Client: The target is a group I intron-associated PD-(D/E)XK endonuclease from Paenibacillus: MASESSNIGTHSELRVATALLANGYEVSKPFAPEVYDLSVRDPRNGEHFRVQVKTARYRERENRQPAWVIDARKSNGEAYTPEEAEYIAGVTEDGVYLIPNTGQIEYWARPDLIDSKWTRVEEAYQRQV

My starting nanobody, numbered sequentially, is: EVQLQASGGGLVQAGGSLRLSCAASGSLSGAKSVAWYRQSPGKERELVAKSELAFRIYADSVKGRFTISNDAAKNTVDLQMNSLKPEDTAVYYCNANLGPLGNPDGPPEDVWGQGTQVTVSS

Co-folded model of the target and the binder:
């Protein structure tokens, strides 16, 4: 039986997959467990990339504005390497974001700066006019 | 700190091709975006092509003719320009938005290269 934290993580993963589909990407999930969550292909140019999905946490900070934080630690405490996943996807209540994986254990963005620091993936289907 | 250098400009006949290259002094693999802009005399600088993570964005006037590509191994961002028209004549600039590479509490950080002149004759 899935725990609440497992359901939240799965919900975030589905949000990221849905957002990528809405932007014209092909999205796959490995049948067997892998270090990354999603394998993504852009059919427009044939590029592939892998995504590790994280649910961001809202963090109060002493003497500073609050921020969204993505904890990109594996269970062994190490960061995901860029060779394991090219991008980290962060899910906040404000949206879905992609971040280049630079091998950091945490990624931070203030809510008022998040769109300038991270790349928003629009969740609504991107209809051509 | 990353510095950008644009090259590949020149004079070309209408219908011809040029390839611009933007070399970075350090890694761009963590940048939010890299882009090419252009500026004609008396006009504002305008976006030509942007590579934002996995997204590729082009100005309507260049779609189907220009292609932006990244070479992470060489830290370059190239702009292949085909079917050139006289109205493509401009100084071309490359830009990188550092995004997550910048201070998480600081303003957006952009890096600009020096311009390279592209002149398309009829």

Consultant: All structures and binding outcomes here are computed rather than measured.

Client: What does A54G/R56I/P107N do?

Consultant: In the binder's CDR2, A54 touches target F49 and Y87, with backbone hydrogen bonds to Y25 and Y87, while R56 forms a salt bridge with target E47. P107 in CDR3 has no steady partner. The variant is predicted to bind far worse. No reliable pose emerges, possibly because a charge pair and a packing methyl group disappear together.

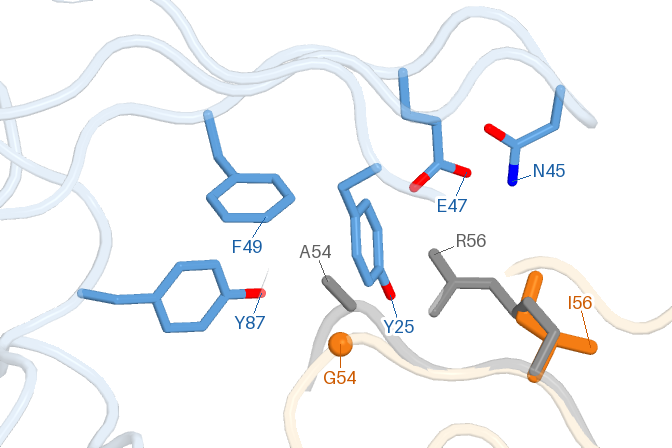
A54G/R56I overlaid on the parent pose near target Y25, E47, F49 and Y87, with old side chains gray, new ones orange and target residues blue. These views use one predicted model apiece and draw its polar contacts as dashes; the description keeps to bonds found in a majority of the models.

Client: And L53M/G102S?

Consultant: Binder L53 rests against target Y87, L98, I99, P100 and T119; G102 has no consistent contact. This is a predicted gain, and becomes the parent sequence. M53 keeps those neighbors and adds a backbone hydrogen bond to Y87, while S102 finds no steady partner. Flexible methionine may settle better on this largely hydrophobic patch, though neither change is tested alone.

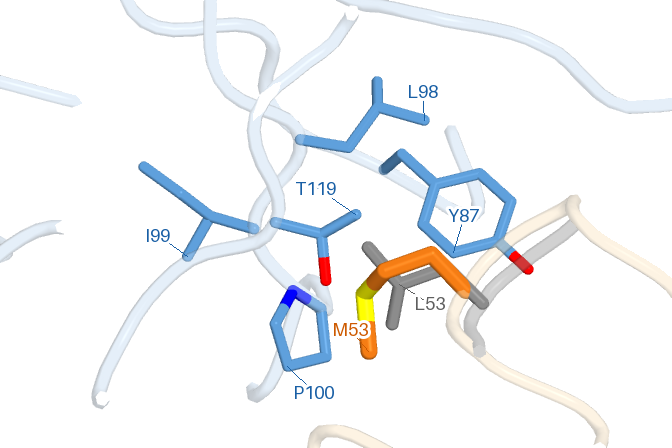
L53M beside target Y87, L98, I99, P100 and T119.

Client: How about A54P/N97V/G99P?

Consultant: Binder A54 sits against target Y25, F49 and Y87, N97 grazes target S116, and G99 has no regular partner. The combination is predicted to be neutral, so the parent stays. P54 packs against Y25, F49 and L98 without alanine's backbone hydrogen bonds, M53 loses some contacts, and the other two changes add none. Proline's packing may offset the losses.

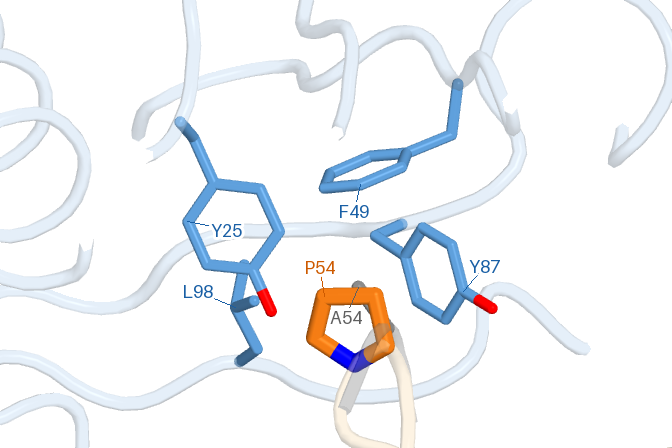
A54P among target Y25, F49, Y87 and L98.

Client: What about K32D/P104D/D105N?

Consultant: K32 in CDR1 hydrogen-bonds to the target backbone at D115 and S116. Binder P104 brushes target K117, and D105 pairs with target R61 and R64. These changes are expected to hurt badly. The model finds no convincing pose. Plausibly, D32 is repelled by backbone oxygens that suit lysine, and neutral N105 gives up the attraction to arginine.

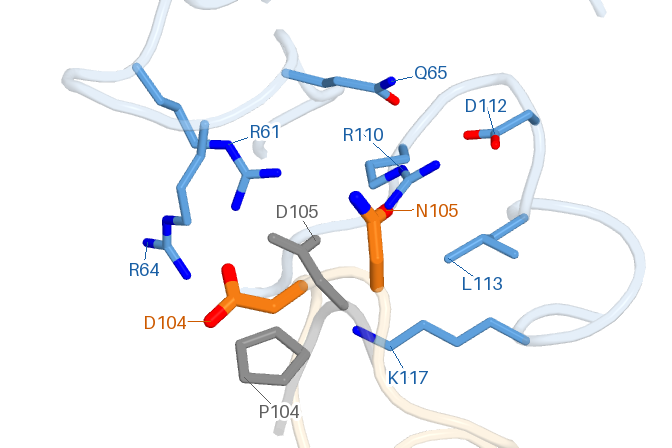
P104D/D105N overlaid on the parent pose near target R61, R64, R110 and K117.

Client: Next is E52L/R56K/P100Y/D105E.

Consultant: Binder E52 hydrogen-bonds to target T119, R56 pairs with target E47, P100 skims target K117, and D105 pairs with target R61 and R64. The result is a large predicted loss. L52 packs around Y87 and L98 without the T119 bond, K56 bonds to Y25 instead of E47, Y100 has no steady contact, and E105 retains only R61. Binder K32 also loses its D115 bond, suggesting that the interface shifts.

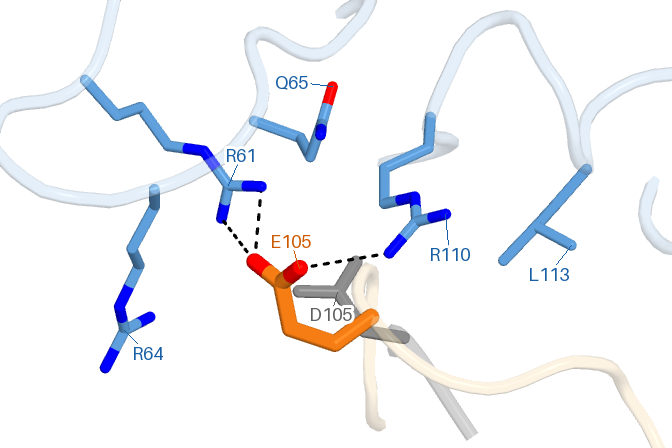
D105E near target R61, R64 and R110.

Client: What happens with F55S/P108I?

Consultant: Binder F55 lies against target N23, Y25, T119 and V121, and P108 against target S116. The pair is predicted to bind worse. S55 hydrogen-bonds to Y25, and I108 reaches L113, S116 and K117, but these additions probably cannot replace the aromatic ring's broad packing.

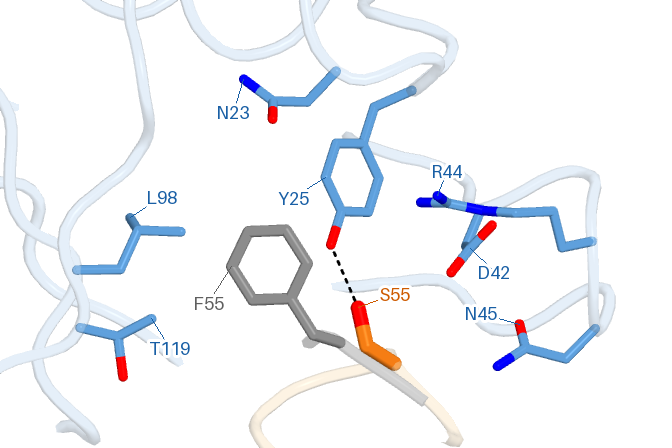
F55S near target N23, Y25 and T119.

Client: And R56K/P100D/L101Y/G106K?

Consultant: Binder R56 pairs with target E47. In CDR3, P100 and G106 only graze target K117 and L113 respectively, and L101 has no stable contact. This set is expected to help, and all four changes enter the parent sequence. K56 keeps the salt bridge, while D100 and K106 make backbone hydrogen bonds to K117. Y101 nestles against target I99, P100, T102, Y107 and W118, with a backbone-to-backbone bond to W108. Binder P104 also gains target A67 and A109. The tyrosine ring may anchor the loop, though credit belongs to the set.

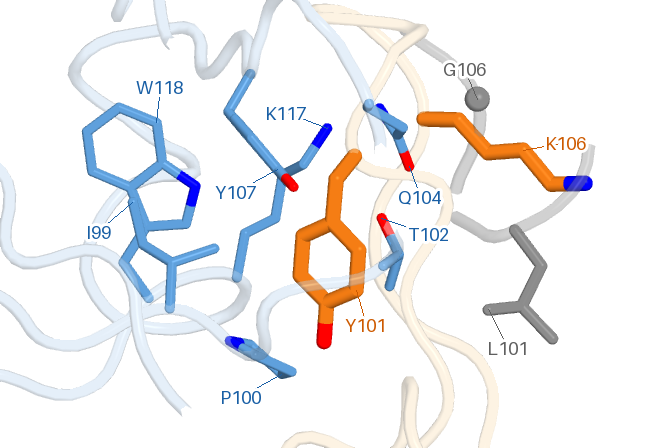
L101Y/G106K near target I99, P100, T102, Y107, K117 and W118, with the previous binder overlaid on the new pose.

Client: How does S102Y/N103H/P108A fare?

Consultant: Binder S102 lightly touches target Q104 and W108, N103 makes a backbone hydrogen bond to target K117, and P108 leans on target S116 and K117. The variant is predicted to be strongly deleterious. H103 keeps the bond, but Y102 and A108 make only glancing contacts, and binder Y101 and P104 lose some packing. The loop may sit less snugly.

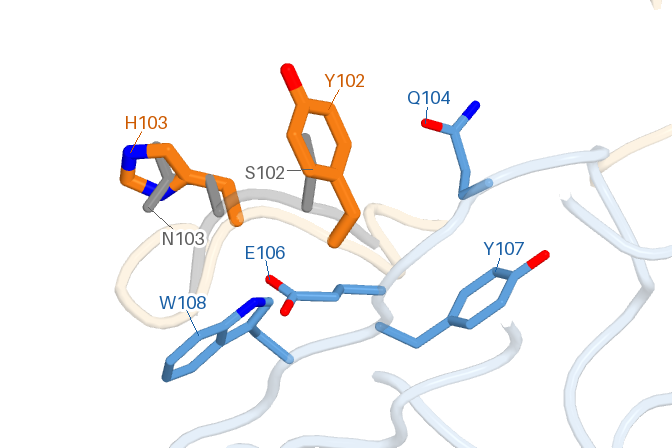
S102Y/N103H near target Q104, E106, Y107 and W108.

Client: What of G30M/A54G/Y101P/P107A?

Consultant: Binder G30 skims target P100 and T102, A54 meets target Y25, F49 and Y87, Y101 occupies the patch between target I99 and W118, and P107 touches target L113. A large loss is predicted. M30 gains packing with T102, but G54 retains only a backbone bond to Y87, and A107 hardly reaches L113. P101 keeps just Y107 and the W108 bond. Reduced packing at several sites is the likely cause.

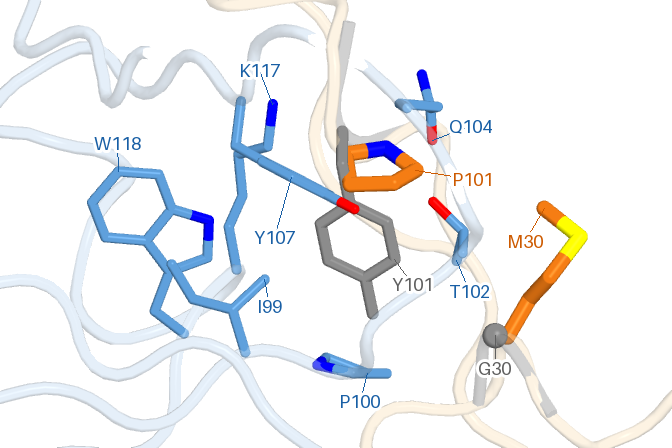
G30M/Y101P near target I99, P100, T102, Y107 and W118.

Client: And A54W/Y101L?

Consultant: Binder A54 adjoins target Y25, F49 and Y87, while Y101 spans target I99, P100, T102, Y107 and W118. This variant is predicted to bind much worse. W54 extends to target L20, V51 and L98, but L101 keeps only Y107 and the W108 bond. Tryptophan may crowd its site, or its extra contacts may fail to make up for the missing tyrosine.

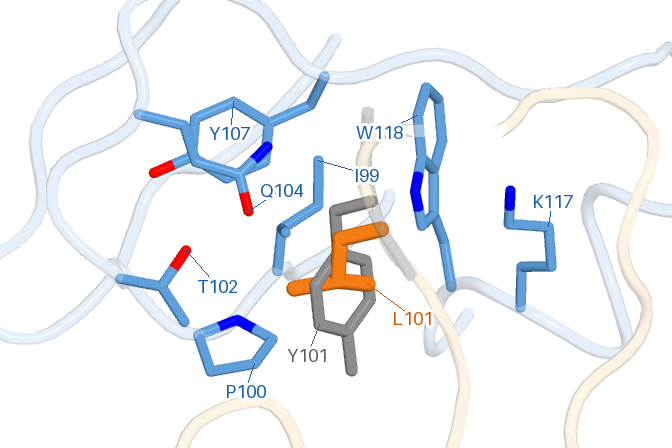
Y101L near target I99, P100, T102, Y107 and W118.

Client: What does F55N/K106W do?

Consultant: Binder F55 covers target N23, Y25, T119 and V121, and K106 bonds through its backbone to target K117. The changes are expected to hurt considerably. W106 preserves that bond, but N55 merely brushes target R44, and binder A54, Y101 and P104 lose contacts. As with serine, a small polar residue at 55 seems a poor substitute for the ring.

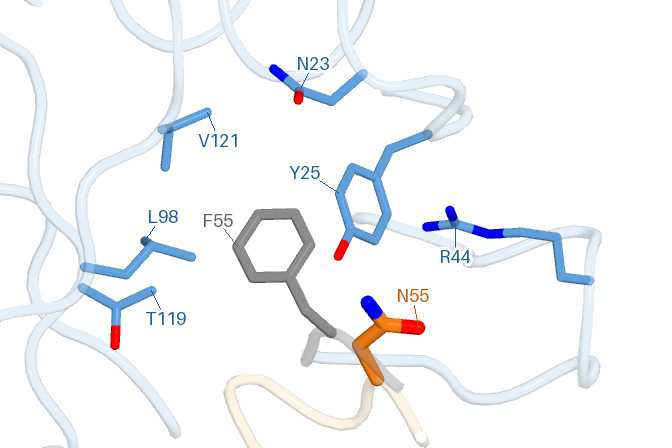
F55N near target N23, Y25, R44, T119 and V121.

Client: How about N97M/Y101R/S102A?

Consultant: Binder N97 grazes target S116, Y101 sits between target I99 and W118, and S102 brushes target Q104 and W108. The outcome is a heavy predicted loss. M97 has no steady partner, and A102 stays peripheral. R101 keeps the W108 bond but packs against only target P100 and Y107, suggesting that a charged chain fits this patch less well than tyrosine.

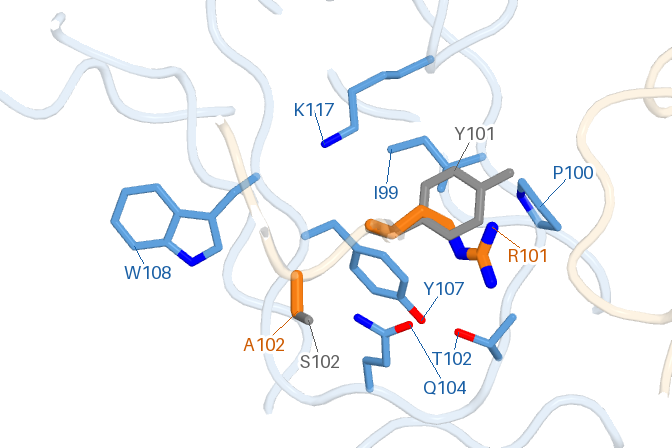
Y101R/S102A near target I99, P100, Q104, Y107 and W108.

Client: And M53G/A54P/G99P?

Consultant: Binder M53 touches target Y87, L98, I99, P100 and T119, A54 meets target Y25, F49 and Y87, and G99 has no steady contact. This is predicted to be beneficial, and becomes the parent sequence. G53 sheds the packing but keeps the backbone bond to Y87. P54 fits against Y25, F49, Y87 and L98, and P99 reaches target K117. The same prolines are predicted to be neutral in the earlier variant with M53, so glycine may give P54 room, although other positions differ too.

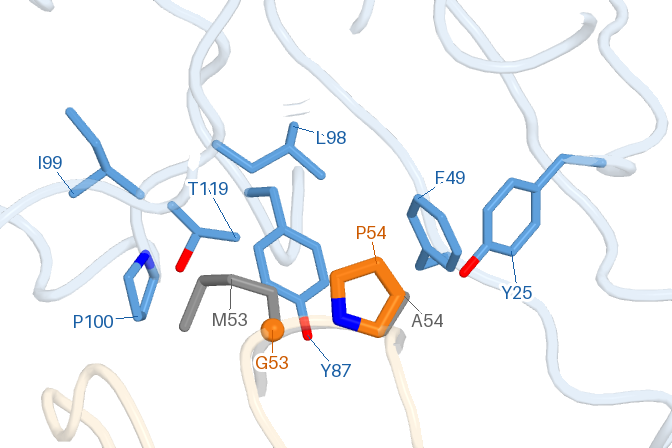
M53G/A54P near target Y25, F49, Y87 and L98.

Client: What about K32N/N97L/P99Y?

Consultant: Binder K32 bonds to the target backbone at D115 and S116, N97 skims target S116, and P99 rests on target K117. Binding is predicted to be far worse. Y99 adds target W118 and L97 stays marginal, but N32 loses both hydrogen bonds, and binder E52 loses its bond to target T119. Asparagine may be too short to replace lysine.

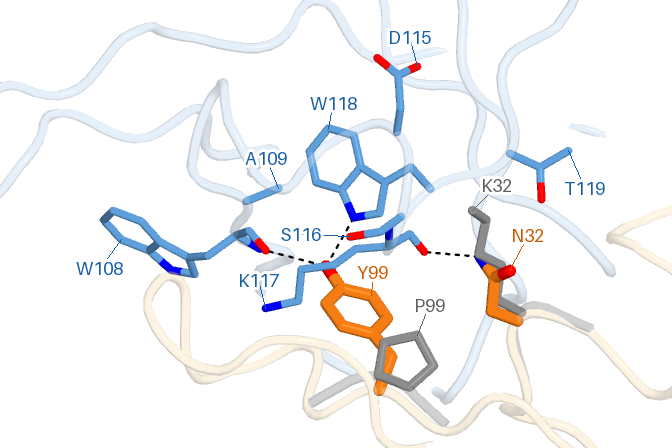
K32N/P99Y near target D115, S116, K117 and W118.

Client: And K32W/Y101T/S102Q/P107W?

Consultant: Binder K32 bonds to target D115 and S116, Y101 packs against target I99, T102, Y107 and W118, S102 now hydrogen-bonds to target Q104, and P107 touches target L113. The set is predicted to be highly deleterious. W32 bonds to the backbone of D115 and W118, and W107 keeps L113. T101 trades its packing and W108 bond for bonds to Q104, which Q102 only grazes. Binder E52 and P104 also lose contacts. Removing the tyrosine probably contributes.

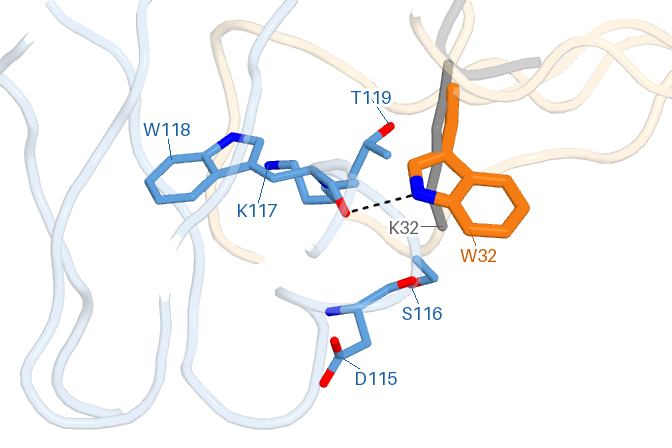
K32W near target D115, S116, K117 and W118.

Client: Which design comes out best?

Consultant: The M53G/A54P/G99P variant, which carries L53G/A54P/R56K/G99P/P100D/L101Y/G102S/G106K relative to the start. It is predicted to bind far better than the starting nanobody, with a confidently modelled interface: EVQLQASGGGLVQAGGSLRLSCAASGSLSGAKSVAWYRQSPGKERELVAKSEGPFKIYADSVKGRFTISNDAAKNTVDLQMNSLKPEDTAVYYCNANLPDYSNPDKPPEDVWGQGTQVTVSS

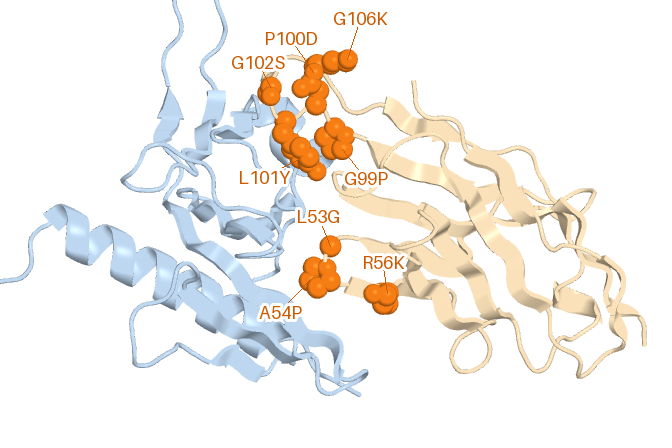
The final complex, with the target pale blue, the binder pale orange and side chains that differ from the start as orange spheres.

Client: What does this target want from a binder?

Consultant: With the caution that every variant combines changes, the predictions favor two packed regions supported by polar contacts. In CDR2, they favor compact P54 beside G53 against target Y25, F49, Y87 and L98, and aromatic F55 across target N23, Y25, T119 and V121. In CDR3, they favor Y101 against target I99, Y107 and W118, with prolines at 99, 104, 107 and 108 supplying further packing.

Around these, they favor lysine at 32 for the target's D115 and S116 backbone, glutamate at 52 for target T119, a positive charge at 56 for target E47, and aspartate at 105 for the target's arginines. They argue against replacing K32 or Y101, putting glycine or tryptophan at 54, or placing a small polar residue at 55.